The binder, a nanobody, covers a largely helical surface of a bacterial thiol-disulfide isomerase-like protein. Two helical stretches and their neighbouring loops present a mixture of hydrophobic side chains, polar groups and exposed backbone. All structures are computational models, and each change is judged by its predicted effect on binding, not by measurement.

Target sequence: MKKIIICLCLLILYRQSFAQTDTLPHVLIKRSNGTKLYASELTNQGKPILISFWATWCKFCIAELSAISSQYKSWQDSTGVKLVAISTDAGVTEEYIKKFAERRNWPFEIYWDYKKSLKNSMGVQEIPHILLVHASGRIIWQKIGFNPGDETIIFAKLSELLLTQKIIK

Starting nanobody: QLQLVESGGGLVQAGGSLRLSCTASGSSNLSGWFRQGPGKEREFVASIIVGQGSTYYVDSVKGRFTISRDNAKNTLYLQMNSLKSEDTAVYYCAATVLRRGNNEVHWGKGTRVTVSS

The two are predicted to dock like this:
């Protein structure tokens, strides 16, 4: 009984470390102009999406997004991928987040999880947290944390996904 | 439809080298190599962004295998050095063509590599 209870608790804790949904949930986030949309409305015309949870105080998040920024044109040209950067900042404005990204010349779509509803619904606790969303809308891979050079791991997984993708005849 | 034809497979002793080629009938955006060993699932080996030339590898082949491309000939290469028995597999060339709204994946028929001890 005790060992079974401990195993179930560890499984529950493990699930809370990663996103707990198969697709993006129907919760409100904000665009950089202050208007709202549901996260489930994020699409890329049938092409994959990278979803990055970040904050302006997060050094490793900034390192990740800056490393991806320098490679982003080649990633888009080869795969059609779009990165959506979703800020988890509290106590700021959408304009502050927008200007923060602009100062860094980040080419990404910037959104704000202004009530943390998206991160909480998905069980995202630690940042940086990046998720790969297949063209079907399913979350197929994710990674927590960032070390220099890890952007190559992110693109290797994107490459693997696209090159293993079956074509319906 | 994009056609991919692999060549260069064969029998080689452990520690040896082989160079695989894959000739494409047209251009692509991303290309790569996969392999399927006996009784195993097909696995990723390496990929290269067409044009820009950035390369990516699975950990088990880093430092031993090199992916490259001759863009003028639409030909993809895999230089395999320091071969091991666990590298024995059918090697497949794959490429994507990015179209409106979709990445289309095309596969070759494969070329067999056997590494003898």
């Amino acid at each position: 009984m005790k060992k079974i209870i401990i195993c179930l608790c560890l499984l529950i804790l493990y699930r809370q470390s990663f996103a707990q949904t198969d697709t993006l949930p129907h919760v409100l986030i904000k665009r950089s102009n202050g208007t709202k949309l549901y996260a489930s409305e994020l699409t890329n015309q049938g092409k994959p999406i990278l979803i990055s949870f970040w904050a302006t105080w997060c050094k490793f998040c900034i390192a990740e997004l800056s490393a991806i920024s320098s490679q982003y044109k080649s990633w888009q040209d080869s795969t059609g991928v779009k990165l959506v950067a979703i800020s988890t900042d509290a106590g700021v404005t959408e304009e502050y987040i927008k200007k923060f990204a602009e100062r860094r010349n980040w080419p990404f779509e910037i959104y704000w999880d202004y009530k943390k509803s998206l991160k909480n619904s998905m069980g995202v606790q630690e940042i940086p947290h990046i998720l790969l969303v297949h063209a079907s809308g399913r979350i197929i891979w994710q990674k927590i944390g960032f070390n220099p050079g890890d952007e190559t791991i992110i693109f290797a997984k994107l490459s693997e996904l696209l090159l293993t993708q079956k074509i319906i005849k | 439809q994009l056609q991919l034809v692999e060549s260069g497979g064969g029998l080689v002793q452990a520690g040896g080298s082989l160079r695989l080629s894959c000739t494409a009938s047209g251009s692509s955006n991303l290309s790569g190599w996969f392999r399927q060993g006996p009784g195993k699932e097909r696995e990723f080996v390496a990929s290269i962004i067409v044009g820009q030339g950035s390369t990516y590898y699975v950990d088990s082949v880093k430092g031993r295998f090199t992916i490259s491309r001759d863009n003028a000939k639409n030909t993809l290469y895999l230089q395999m050095n320091s071969l091991k028995s666990e590298d024995t597999a059918v090697y497949y060339c794959a490429a994507t063509v990015l179209r409106r709204g979709n990445n289309e994946v095309h596969w070759g028929k494969g070329t067999r590599v056997t590494v003898s001890s």

Numbering runs sequentially along each chain and follows no antibody scheme. Every trial changes the incumbent, the best binder so far, and is ranked against it.

## Trial 1: L98S

Binder L98 rests against target T79. With serine in its place the design ranks about the same, and the incumbent stays. S98 makes no lasting contact, and binder N29 and T96 lose target S78 and L163, respectively. The leucine apparently contributes little here.

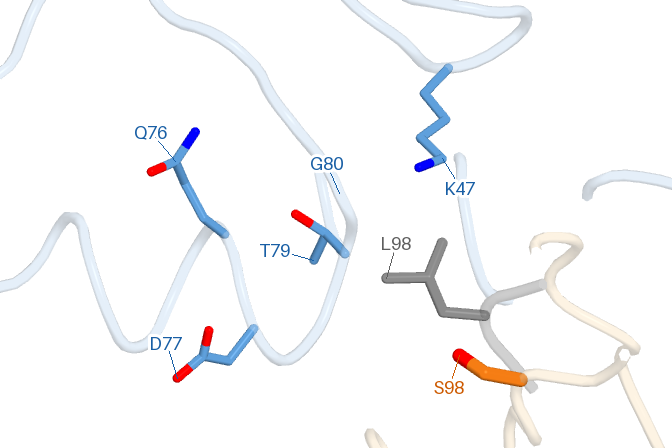
L98S near target K47, T79 and G80, with the old side chain gray, the new one orange and target residues blue. The close-ups each come from a single predicted structure, whose polar contacts are dashed; some don't hold up in repeat predictions, and the text doesn't count them.

## Trial 2: I49Q

Binder I49 lies against target S74, S78 and F155, spanning both helices. Glutamine ranks far worse, and the binder can no longer be placed reliably. A polar amide is probably a poor substitute for a branched hydrocarbon beside the phenylalanine ring.

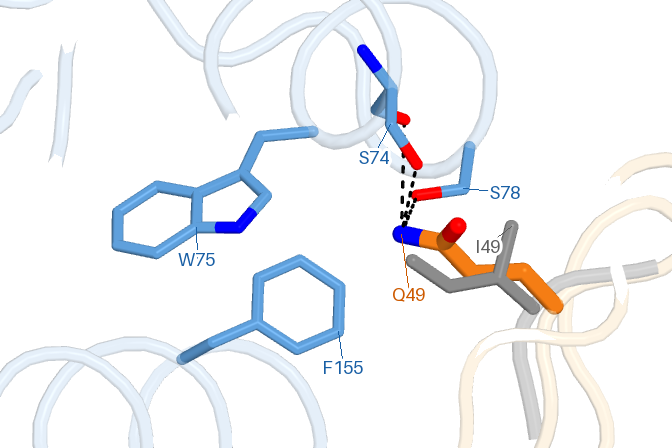
I49Q among target S74, W75, S78 and F155.

## Trial 3: L30V/A95P/G101A

Binder L30 contacts target F155, S159 and L163, while A95 grazes target L163 and G101 brushes the target's Q45–K47 loop. The variant ranks far worse, with an uncertain binding mode. Valine may be too short, or proline and the loss of glycine may strain the backbone; these effects cannot be separated.

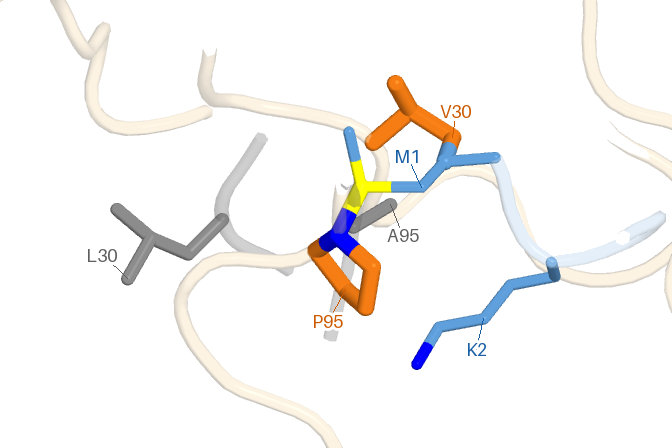
L30V and A95P, with the old binder laid onto the new pose and target M1 and K2 drawn.

## Trial 4: N29L

Leucine replaces binder N29, which touches target S78. The result ranks worse and yields no dependable complex. An amide may suit this polar patch better than a hydrocarbon of similar size.

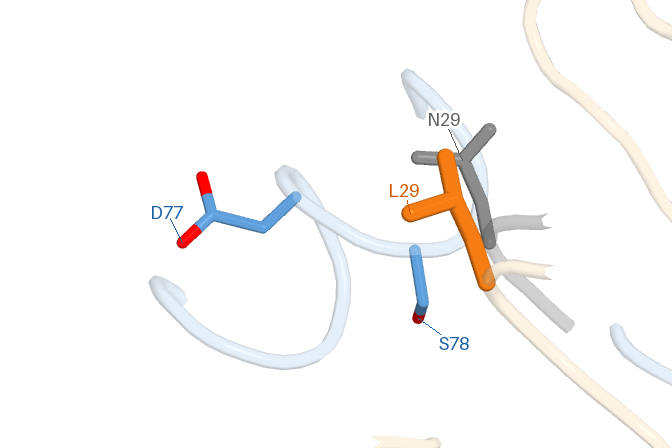
N29L beside target D77 and S78.

## Trial 5: L30W/L98N/E104V

Binder L30 sits on target F155, S159 and L163, L98 meets target T79, and E104 has no regular partner. Together the changes rank far worse, leaving the pose unresolved. Since serine is tolerated at position 98, crowding by tryptophan at 30 is a plausible cause, though it is not tested alone.

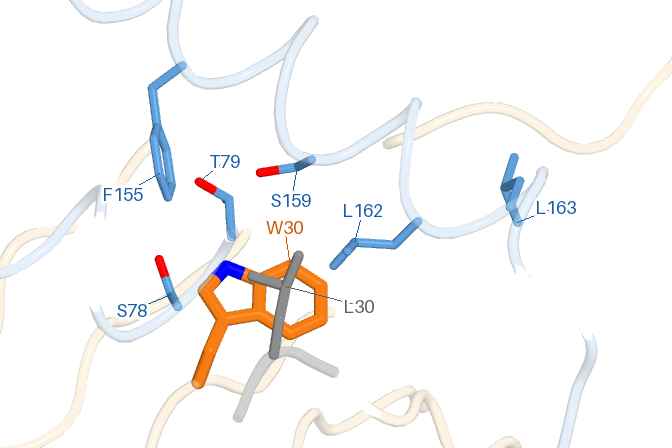
L30W with target S78, F155, S159, L162 and L163.

## Trial 6: V105N

Binder V105 leans on target L163 and Q165, where a helix ends. Asparagine ranks far better, and this design becomes the incumbent.

N105 hydrogen-bonds to the backbone of target L162 and Q165. Carbonyls at the end of a helix lack their usual partners, so an amide can likely satisfy groups that valine only covers. Nearby contacts also shift. Binder T96 trades target L163 for a bond to the L162 backbone, L98 reaches target S78, and the R99 backbone bonds to target K47, while binder N103 releases target T79 and L162.

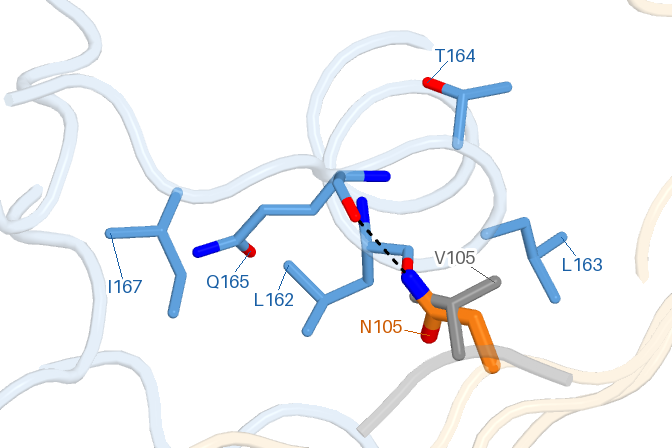
V105N beside target L162, L163, T164 and Q165.

## Trial 7: I49D/Y56W/N102M

Binder I49 touches target S74, S78 and F155. Y56 now hydrogen-bonds to target W75 and lies over T152, F155 and A156, whereas binder N102 has no stable contact. This combination ranks far worse and cannot be positioned with confidence. Burying a charge at 49 is probably costly, in keeping with I49Q, but the larger ring at 56 may also interfere.

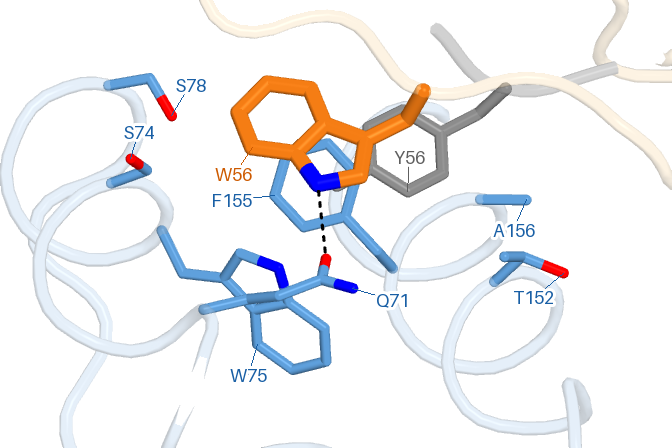
Y56W near target W75, T152, F155 and A156.

## Trial 8: Q52L/A94I/R99Q

Binder Q52 contacts target S74, A94 contacts target L163, and the R99 backbone bonds to target K47. The changed design ranks far worse. No trustworthy pose emerges, so contacts cannot explain the result, although isoleucine might overfill the space that alanine occupies.

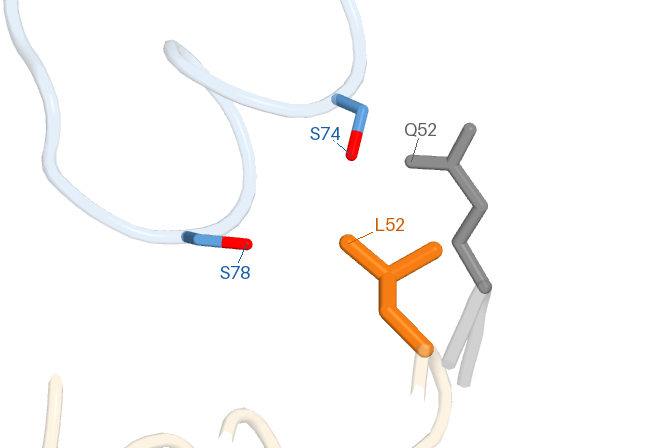
Q52L beside target S74 and S78.

## Trial 9: T96L

Binder T96 hydrogen-bonds to the backbone of target L162. Leucine ranks better and is carried forward with V105N. L96 nestles against that same residue, and binder N105 adds a bond to the backbone of target L163. Hydrophobic contact, perhaps with a better-seated N105, seems to outweigh the lost bond.

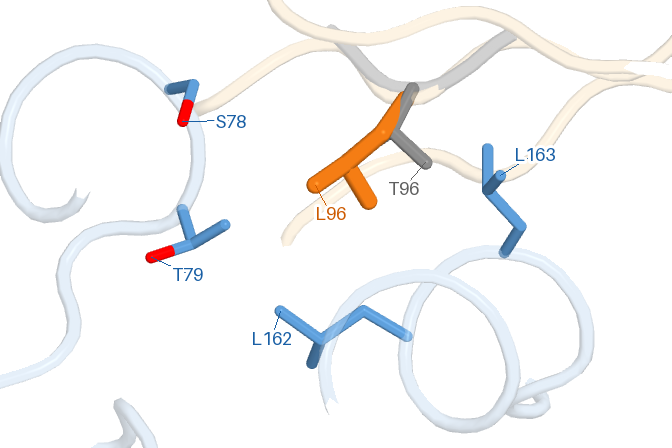
T96L among target S78, T79, L162 and L163.

## Trial 10: G32F/S47T/A95Y

Binder G32 and A95 only skim target L163, and S47 hydrogen-bonds to target S159. The three changes rank far worse. F32 presses on target S159 and L163, T47 meets target F155 instead of making the serine's bond, and Y95 stays marginal. Despite some gains elsewhere, binder L30 and F34 lose target L163 and T164, respectively. The added bulk may displace packing that already fits.

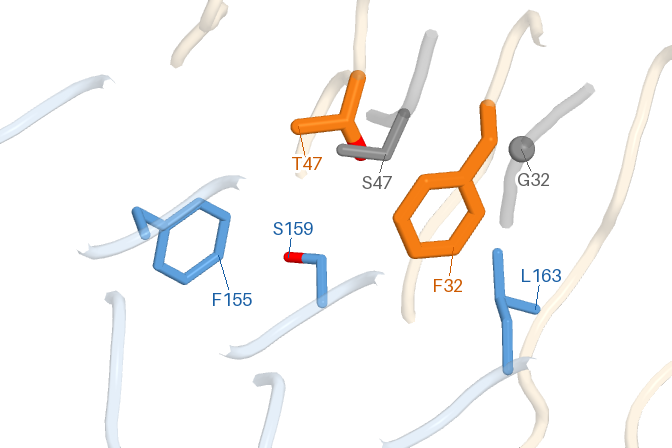
G32F and S47T facing target F155, S159 and L163.

## Trial 11: N105T

Binder N105 bonds to the backbone of target L162, L163 and Q165. Threonine ranks roughly level, so asparagine is retained. T105 keeps the Q165 bond and lies against L163, whose backbone now bonds to binder W107. Threonine resembles the original valine in shape but carries a hydroxyl, which supports hydrogen bonding as the useful property here.

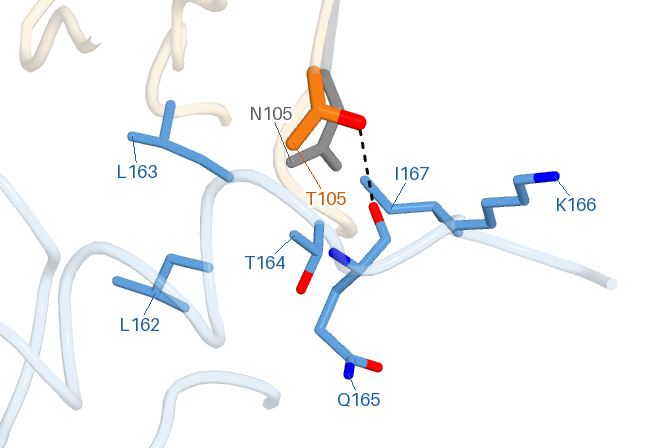
N105T alongside target residues L162 to I167.

## Trial 12: A95V/L96I/R100K

Binder L96 rests on target L162; A95 lightly touches target L163, as R100 does target Q45 and K47. The variant ranks worse. I96 reaches both target leucines, V95 remains peripheral and K100 has no consistent partner. Binder L30 and N103 gain contacts, but A94 loses target L163 and N105 loses its bond to target L162. Adjacent β-branched residues may disturb the fit at the helix end.

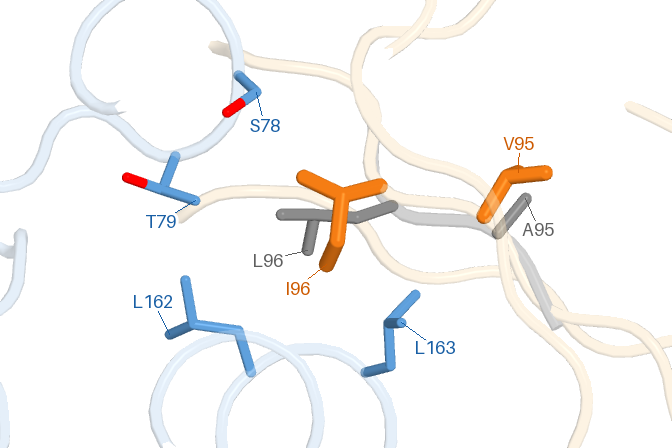
L96I and A95V near target S78, T79, L162 and L163.

## Trial 13: S31E/Q52S/L98Y

Binder S31 grazes target L163, Q52 touches target S74, and L98 covers target S78 and T79. This set ranks better, and all three changes enter the incumbent.

Y98 spreads across target K47, D77, S78, T79 and G80, S52 hydrogen-bonds to target S74, and E31 remains at the margin. Binder L96 and N103 engage target T79, while bonds from binder N29 to target D77 and from R99 and N103 to target K47 disappear. The broad ring and the serine's bond are both plausible contributors, but neither is isolated.

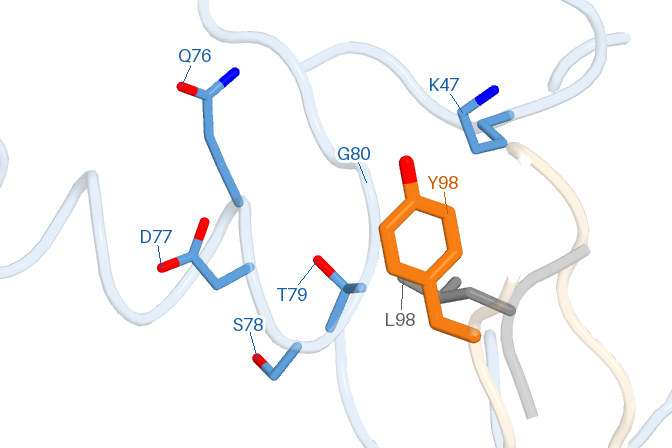
L98Y with target K47 and residues Q76 to G80.

## Trial 14: Y56F/G101W/N105M

Each of these binder residues makes a hydrogen bond: Y56 to target W75, G101 through its backbone to target K47, and N105 to the backbone of target L162. Replacing them ranks far worse. F56 and M105 preserve the local packing and W101 scarcely reaches K47, but all three bonds are gone. Their loss likely matters, even though the backbone of binder R100 takes over the K47 bond.

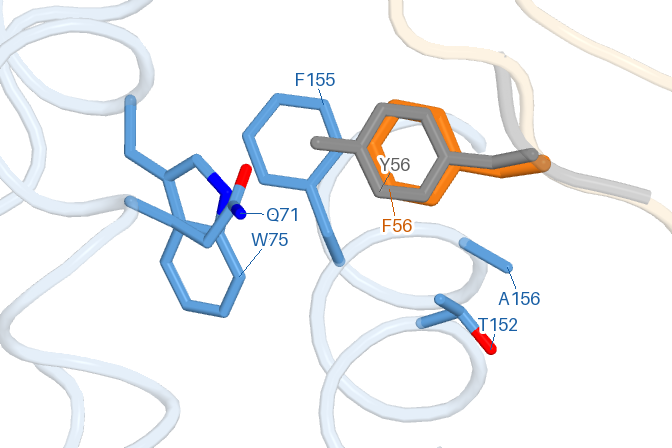
Y56F among target Q71, W75, T152, F155 and A156.

## Trial 15: Y56L

Besides bonding to target W75, binder Y56 covers target T152, F155 and A156. Leucine alone ranks far worse. It keeps F155 and A156 but loses W75 and T152, while binder I49 slips from target S74 and S78, and F44 from target S159. Hydrophobicity appears insufficient without the tyrosine's reach and hydroxyl.

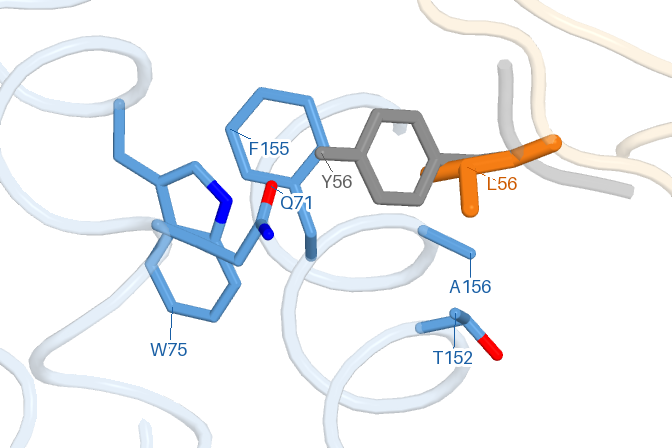
Y56L among target Q71, W75, T152, F155 and A156.

## Trial 16: N103T

Binder N103 hydrogen-bonds to the backbone of target T79. The ranking is essentially unchanged with threonine, and the incumbent stands. T103 only brushes target T79 and I167, suggesting that this bond is dispensable.

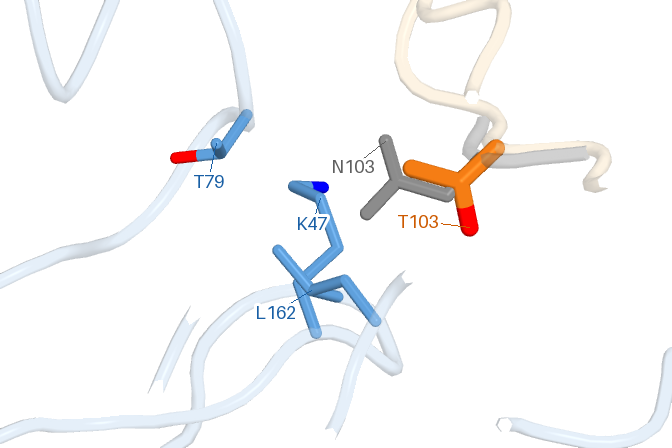
N103T near target K47, T79 and L162.

## The final design and what the target favors

The best design carries S31E/Q52S/T96L/L98Y/V105N. It ranks far better than the start, and its interface is predicted with confidence.

Final nanobody: QLQLVESGGGLVQAGGSLRLSCTASGSSNLEGWFRQGPGKEREFVASIIVGSGSTYYVDSVKGRFTISRDNAKNTLYLQMNSLKSEDTAVYYCAALVYRRGNNENHWGKGTRVTVSS

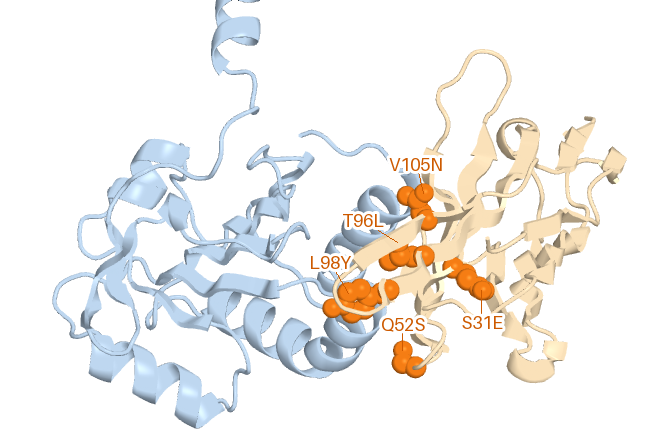
The final complex, with the target pale blue, the binder pale orange and side chains that differ from the start as orange spheres.

The predictions favor a closely fitted hydrophobic centre over target F155, L162 and L163, supplied by binder L30, I49 and L96, with F34 and F44 alongside. Around it they favor tyrosine at binder position 56, reaching target W75, and a small hydrogen-bonding residue at 105, asparagine or threonine, against the backbone at the helix end. Tyrosine at 98 and serine at 52 are supported only as a group with E31.

The clearest changes to avoid, each predicted to weaken binding on its own, are glutamine at binder position 49 and leucine at 29 or 56. Resizing L30, adding bulk at 32, 94 or 95, and removing the hydroxyl of Y56 also look unfavorable, although that evidence comes only from combined changes.